Sequence changes in a nanobody modelled against a Pseudomonas DUF3077 protein

The starting design is a 125-residue nanobody that sits against helices of a DUF3077 domain-containing protein from Pseudomonas abietaniphila, using its CDR loops and one face of its framework. All structures and shifts in binding described here are computed, and none has been checked by experiment.

Target sequence, possibly a single domain of the protein: MVTLNEEPFLPSAALDAAEKALKNLRSCISPTQALHTSIAVEDTVKGLKLSGVITDEQAKRLYLLFETTLEIMLRDLAGKEDGPRQFP

Starting nanobody: QVQLVESGGGVVQPGRSLRLSCAASGSLSNILVMGWYRQAPGKQRELVASIIVGLGSKNYADSVKGRFTISRDNSKNTMYLQMNSLKPEDTAVYYCYARKYRDPDSDGLEPVNYWGQGTQVTVSS

This is the structural model for those sequences.
Amino acid sequence: MVTLNEEPFLPSAALDAAEKALKNLRSCISPTQALHTSIAVEDTVKGLKLSGVITDEQAKRLYLLFETTLEIMLRDLAGKEDGPRQFP
Amino acid sequence: QVQLVESGGGVVQPGRSLRLSCAASGSLSNILVMGWYRQAPGKQRELVASIIVGLGSKNYADSVKGRFTISRDNSKNTMYLQMNSLKPEDTAVYYCYARKYRDPDSDGLEPVNYWGQGTQVTVSS
């Protein structure tokens, strides 16, 4: 598991927001929740980049981290059946 | 890069059904997820149904399980949401949604989340 604490490549102004976003994504209990949360996580990175708090290179690293995290979450959670049950 | 156009919204009585359609066009390679969001007045957007394209698995919000069914017709690049047993709480603007993989050979900053313009569904007497 990759954490933001192991690679302090972010300015402190961005670190709290990025760590909160990662924690929110990793805490999801369903694929639906993980996907929905990933949109907010993507928006967080976009906001940090547009406000000038992080560079393009830092944003690319965050996007990759969150993409990899989402893909792992979706595969791990997909084993939990949430689809429609047998109908009458 | 991906364009999504919804149709099929309308006004219906409680207990009735509607079928929403989403026509997709543009660069449709590398789609990770397709799905449906909804947003009721004064509320945040809610993901109600999704398909993880590579796995084929379908996922639903608890509030719609057993009533809504998502499906896809790859030959027409069209996604559907069959909404049965509609309730007033289902009243919302429904948005088609697609998420692409990030391509490791790209600049890495392109958008991956794509939205349609929305179609209104109103469930009332």
């Amino acid at each position: 598991m990759v954490t933001l604490n192991e690679e302090p490549f972010l300015p402190s102004a961005a670190l709290d927001a990025a760590e909160k976003a990662l924690k929110n994504l990793r805490s999801c209990i369903s694929p639906t929740q993980a996907l929905h949360t990933s949109i907010a996580v993507e928006d967080t990175v976009k906001g940090l980049k547009l406000s000038g708090v992080i560079t393009d290179e830092q944003a690319k690293r965050l996007y990759l981290l969150f993409e990899t995290t989402l893909e792992i979450m979706l595969r791990d959670l997909a084993g939990k059946e949430d689809g429609p049950r047998q109908f009458p | 890069q991906v364009q999504l156009v919804e149709s099929g919204g309308g006004v219906v009585q409680p207990g009735r059904s509607l079928r929403l359609s989403c026509a997709a066009s543009g660069s449709l390679s590398n789609i990770l997820v397709m799905g449906w969001y909804r947003q009721a007045p004064g509320k945040q957007r809610e993901l109600v149904a999704s398909i993880i394209v590579g796995l084929g698995s379908k996922n639903y919000a608890d509030s719609v399980k057993g009533r809504f069914t998502i499906s896809r017709d790859n030959s027409k690049n069209t996604m559907y949401l069959q909404m049965n047993s509609l309730k007033p709480e289902d009243t919302a603007v429904y948005y088609c949604y697609a998420r692409k993989y990030r391509d490791p050979d790209s600049d890495g900053l392109e958008p991956v989340n794509y939205w349609g313009q929305g179609t209104q569904v109103t469930v009332s007497s």

Residues are numbered sequentially along each chain, not by an antibody scheme. Binder V33, Y37, L47, Y97 and W115 cover a largely nonpolar patch formed by target T32, L35 and I39, and Y37 hydrogen-bonds to target H36. In CDR2, I52 meets target L74 and N59 meets target P31. In CDR3, R99 forms salt bridges with target E42 and E67, R102 also pairs with E42, and L109 rests on target D56, A59, K60 and Y63.

1. L55Y + Y101E + V112L is predicted to bind more weakly than the starting design, which remains the current lead. Before the changes, CDR2 residue L55 grazes target R75 and A78, while in CDR3, Y101 lies against target E71 and V112 brushes target E42. The variant has no reliable pose, so its contacts are unknown, and the loss cannot be assigned to any one change.

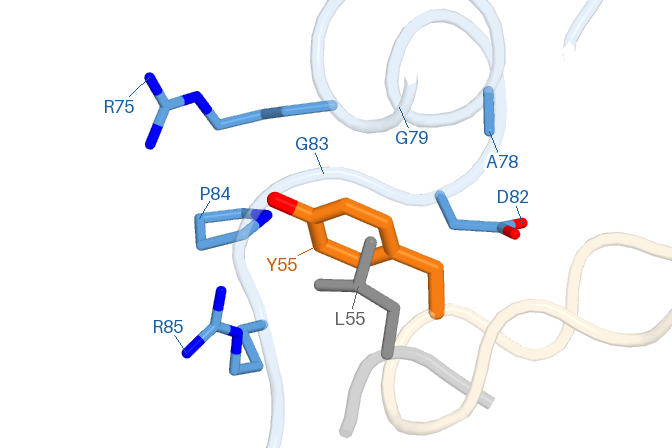
The L55Y site near target R75 and A78, with the old side chain in gray, the new one in orange and target residues in blue. Here and below, any dashes link polar atoms that lie close in one sampled model; the text follows the consensus of the predictions, so the two can differ.

2. K58N + R102E + V112Y is computed to be strongly unfavorable and is set aside. Binder K58, in CDR2, has no lasting contact, and V112 only a marginal one. R102, however, pairs with target E42, lies against Y63 and E67, and makes a backbone hydrogen bond to E67. A glutamate there would plausibly be repelled, but the changes are not separated and no dependable pose emerges.

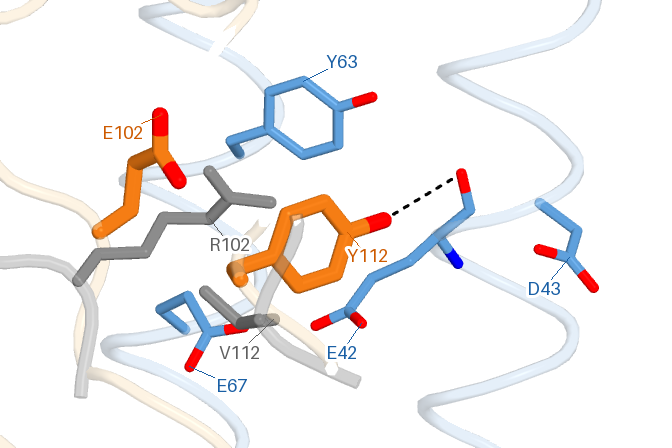
R102E and V112Y, shown with target E42, D43, Y63 and E67.

3. With P104S, predicted binding is stronger, and the variant becomes the current lead. Neither proline nor serine at this CDR3 position keeps a steady contact with the target, although binder V112 now settles against target E42. Removing the proline ring may let the loop seat better; the contacts alone say little about the gain.

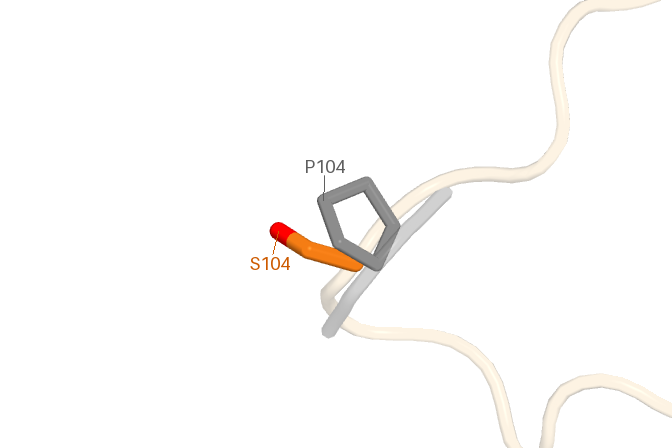
The P104S site, with no target residue near enough to be drawn.

4. L109I is predicted to bind much more weakly and is not kept. In the current lead, this CDR3 leucine nestles among target K49, D56, A59, K60 and Y63, whereas the isoleucine variant cannot be placed with confidence. The two side chains are equal in size and similarly nonpolar, which suggests that the site depends on shape.

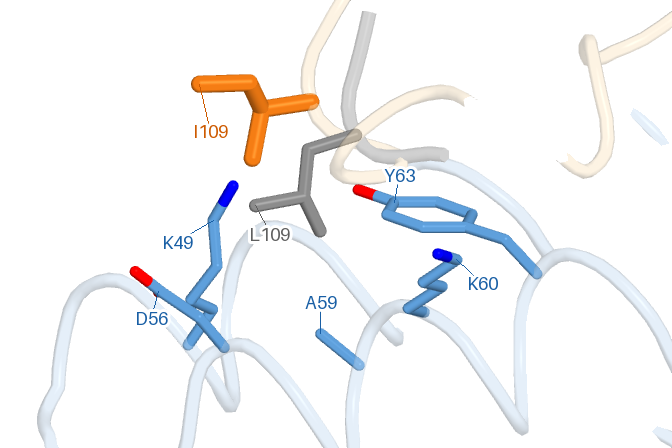
L109I beside target K49, D56, A59, K60 and Y63.

5. I52M leaves predicted binding about the same, so the lead keeps isoleucine. In CDR2, I52 rests on target L74, while methionine only skims L74 and L35, and the pose shifts. Binder N59 gains a hydrogen bond to target T32 but leaves P31; binder L47 loses target L35, and Y101 loses target E71. The rearranged interface appears to be a roughly even trade.

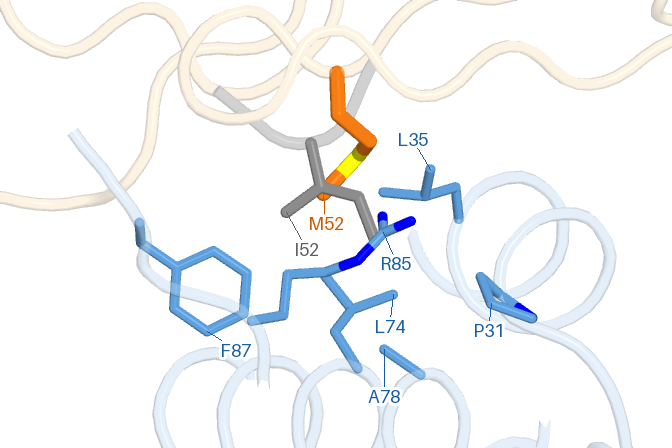
I52M with nearby target residues, including P31, L35 and L74.

6. Y97K is computed to be highly unfavorable and is discarded. The tyrosine, at the base of CDR3, lies against target I39, and the lysine variant yields no trustworthy pose. A likely reason is that a flexible, charged side chain is a poor substitute for an aromatic ring on a nonpolar patch.

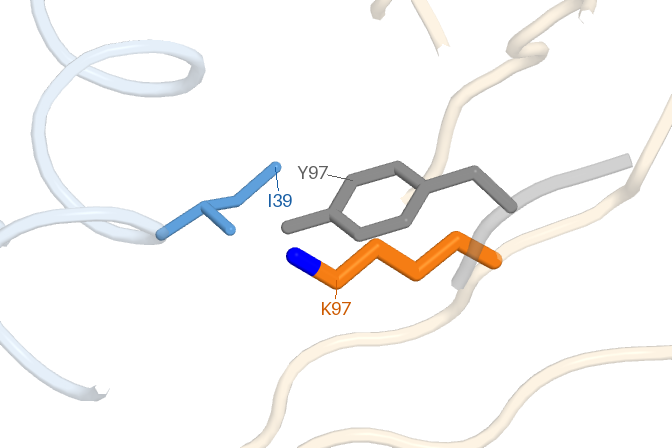
Y97K next to target I39.

7. Y97W is predicted to bind much more tightly and becomes the current lead, with P104S retained. Where tyrosine reaches only target I39, tryptophan spans L35 and I39, and framework residue Y37 adds packing against target H36. The broader ring probably covers the nonpolar patch more completely, consistent with the poor showing of lysine.

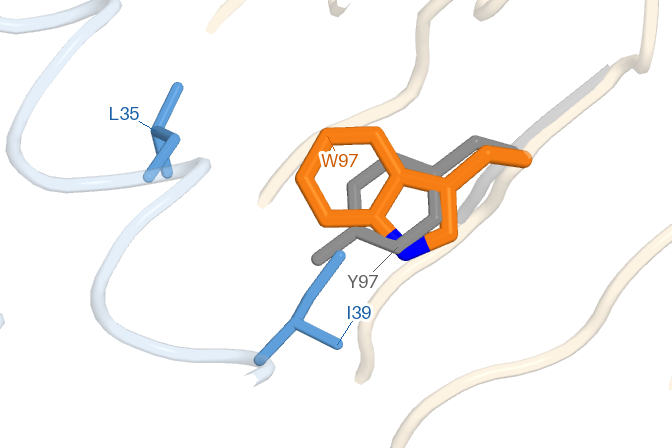
Y97W with target L35 and I39.

8. For V33L, predicted binding is far weaker, and valine stays. This CDR1 residue sits against target L35, which binder L47 and W97 also touch. The leucine variant has no well-defined pose, but a reasonable inference is that this closely covered spot lacks room for a longer side chain.

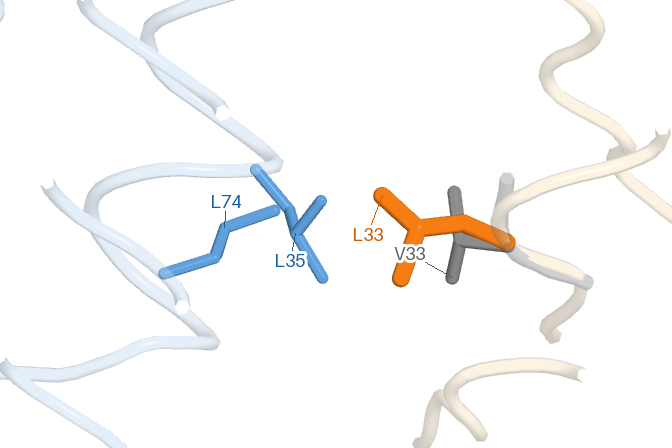
V33L laid onto the earlier design's pose, with target L35 and L74.

9. G108V is computed to be roughly neutral and is not adopted. Glycine at this CDR3 position hardly meets target K60 and Y63, whereas valine contacts K49, D56, A59, K60 and Y63 and forms a backbone hydrogen bond to Y63. Binder L109 gains target L50 but gives up D56, binder R99 leaves target L70, and binder D107 loses its backbone hydrogen bond to target K60. Valine largely takes over surface that L109 already covered, which may be why the new contacts bring no net gain.

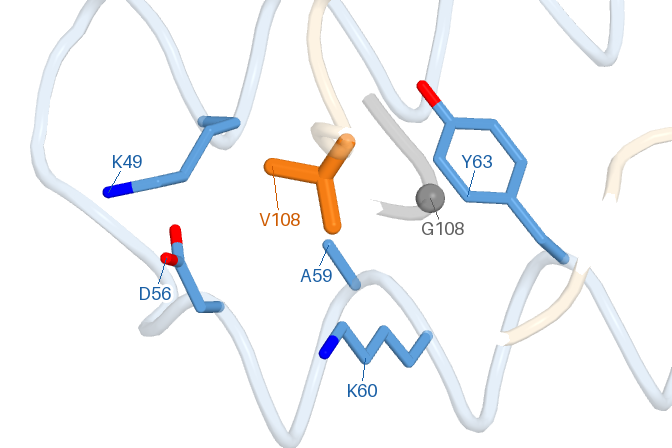
G108V with target K49, D56, A59, K60 and Y63, the old binder laid onto the new pose.

10. V33I + N59Y + R102S is predicted to bind far more weakly, leaving the lead unchanged. The variant enlarges the binder residues facing target L35 and P31 and removes the arginine that pairs with target E42. Crowding and the lost salt bridge are both plausible causes, but no pose is reliable and no change is isolated.

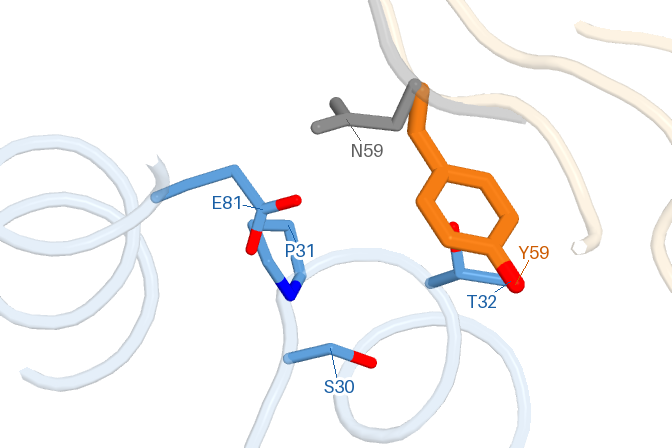
N59Y laid onto the earlier design's pose, with target S30, P31, T32 and E81.

11. Y101E makes little difference to predicted binding and is not taken forward here. The tyrosine's contact with target E71 gives way to a glutamate close to the like charges of target E67 and E71. Repulsion might be expected, so the tolerance suggests that this side chain is exposed to solvent or able to turn away.

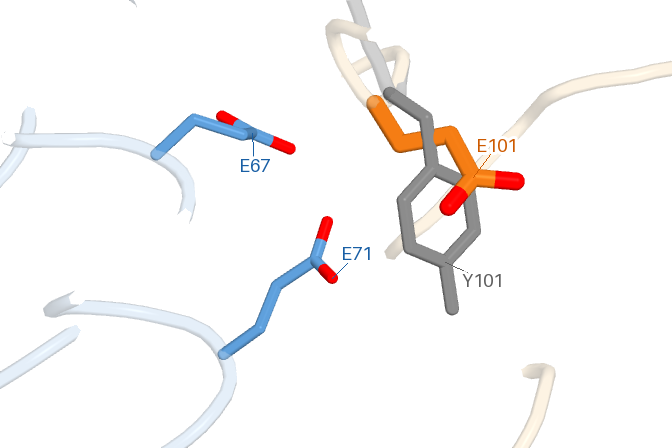
Y101E near target E67 and E71.

12. R102V is computed to be strongly unfavorable, and arginine is retained. Valine makes no steady contact, forfeiting the salt bridge to target E42, the packing on Y63 and E67, and the backbone hydrogen bond to E67. Binder R99, D107 and L109 also lose contacts, and a new hydrogen bond from binder N113 to target E42 does not compensate. A long, positive side chain seems to anchor CDR3 here, in keeping with the combinations that put glutamate or serine in its place.

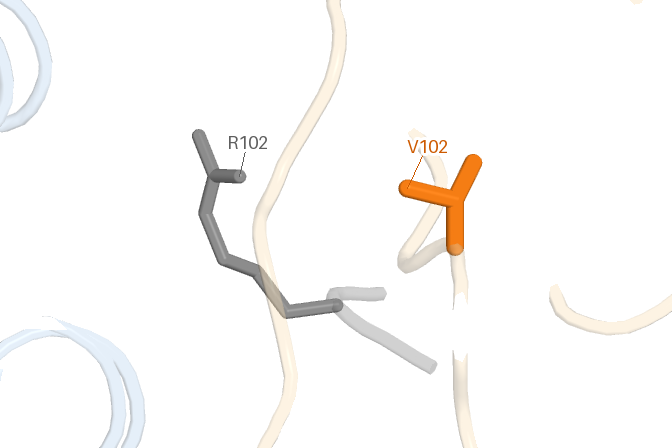
R102V with the old binder laid onto the new pose and no target residue within drawing range.

13. V33A + Y101E + G108V is predicted to bind more tightly, and all three changes join the current lead. Binder A33 still touches target L35, E101 sits near the like charge of target E71, and V108 again covers the surface around target K60 and Y63. Binder L109 gains target L50, while W97 loses target I39, R99 loses target L70, and D107 loses its bond to target K60. Y101E and G108V are each about neutral alone, so alanine may be easing the fit at target L35. V33A is not tested alone, however, and the gain may require the combination.

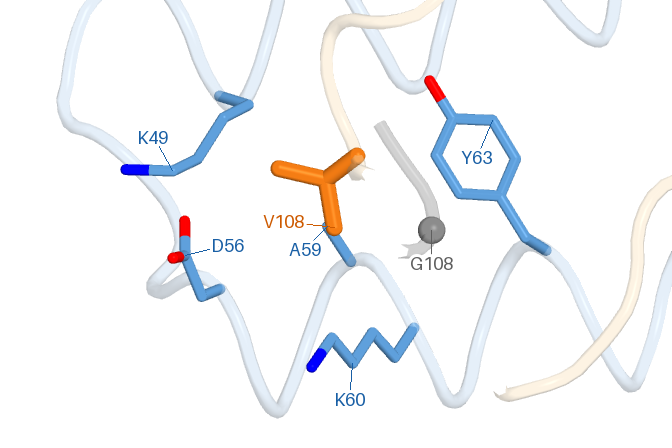
G108V among target K49, D56, A59, K60 and Y63, with the old binder overlaid on the new pose.

14. With the reversion W97Y, predicted binding is weaker, so tryptophan stays. Tyrosine touches target L35 and I39, whereas tryptophan in this lead touches only L35. Binder R99 gains target L35 and L109 regains target D56, while binder V108 trades target K49, D56 and A59 for L64. These contacts do not clearly explain the loss, but the larger ring is now preferred in two backgrounds.

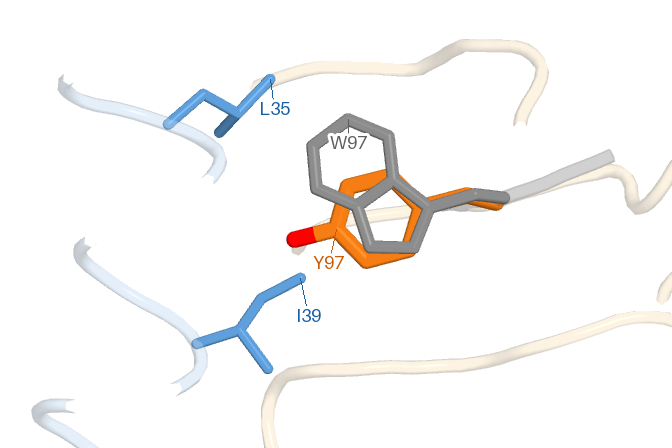
W97Y with target L35 and I39.

15. V108A is computed to be essentially neutral, and the lead keeps valine. Alanine only grazes target K60 and Y63, giving up valine's broad packing and its backbone hydrogen bond, while binder E101 comes to rest against target E71. As in variant 9, extensive contact at position 108 appears to be worth little by itself.

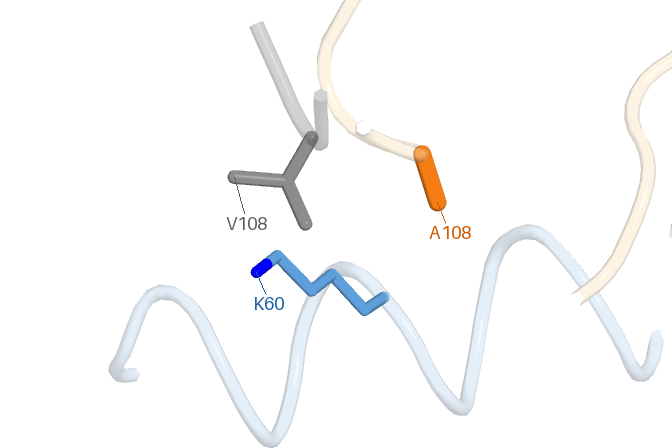
V108A beside target K60, with the old binder laid onto the new pose.

16. L109Y is predicted to bind much more weakly and is dropped. Leucine lies against target K49 and L50, but tyrosine meets K60 instead. Binder R102 loses its salt bridge to target E42, binder N113 picks up a hydrogen bond to E42, and binder V108 leaves target K49 and D56. The bulky ring apparently disturbs the loop, and together with L109I this points to a specific fit for leucine.

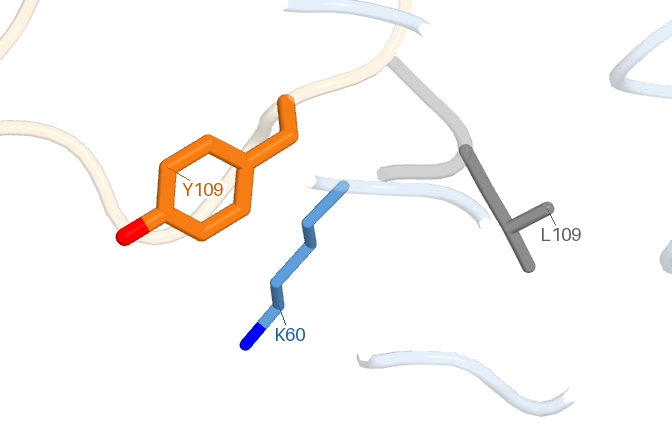
L109Y beside target K60, with the old binder overlaid on the new pose.

17. N113M is computed to be highly unfavorable and is not kept. The CDR3 asparagine lightly touches target I39 and E42, whereas methionine presses onto I39. Binder I52 gains target L35, but binder Y37 loses target I39, and binder L47 and W97 both lose L35. The longer side chain probably wedges into the patch and displaces more valuable packing.

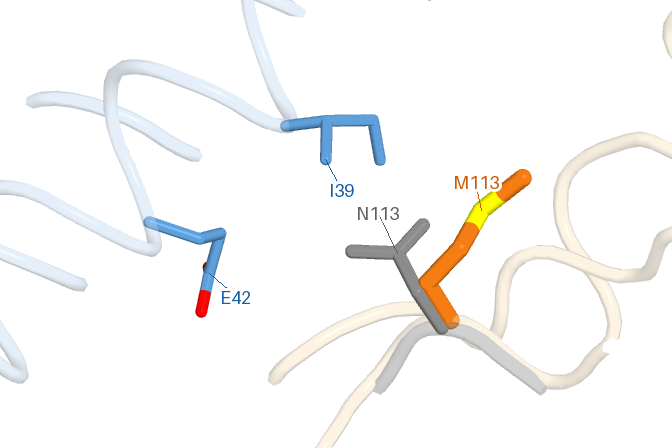
N113M with target I39 and E42.

The best design overall is variant 13, which carries V33A + Y97W + Y101E + P104S + G108V. It has a confidently modelled interface and is predicted to bind much more tightly than the starting design.

Final nanobody: QVQLVESGGGVVQPGRSLRLSCAASGSLSNILAMGWYRQAPGKQRELVASIIVGLGSKNYADSVKGRFTISRDNSKNTMYLQMNSLKPEDTAVYYCWARKERDSDSDVLEPVNYWGQGTQVTVSS

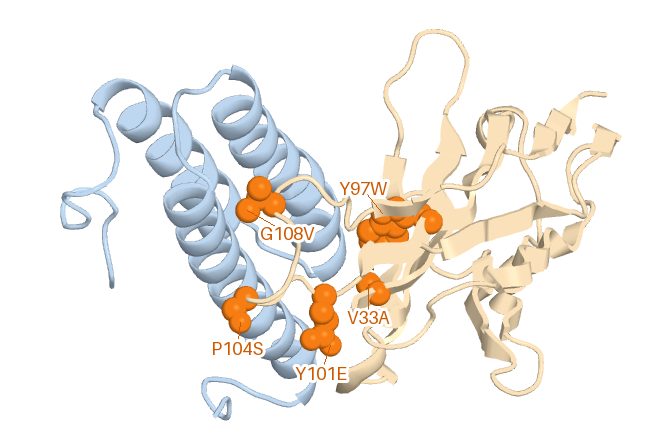
The whole final complex, with the target in pale blue, the binder in pale orange and the side chains that differ from the start as orange spheres.

For this target, the predictions favor close nonpolar coverage of L35 and I39. Tryptophan suits binder position 97, supported by framework Y37, L47 and W115, and a small side chain such as alanine or valine suits position 33. They also favor arginine at binder position 102, which joins R99 in engaging target E42 and E67, and leucine at position 109, near target K49 and L50. Serine is preferred to proline at binder position 104, despite making no steady contact. Binder positions 52, 101 and 108 tolerate the single changes tried, and extra contact at 108 does not by itself improve predicted binding. The changes to avoid in the binder are lysine at 97, added bulk at 33 or 113, loss of the arginine at 102, and either isoleucine or tyrosine at 109.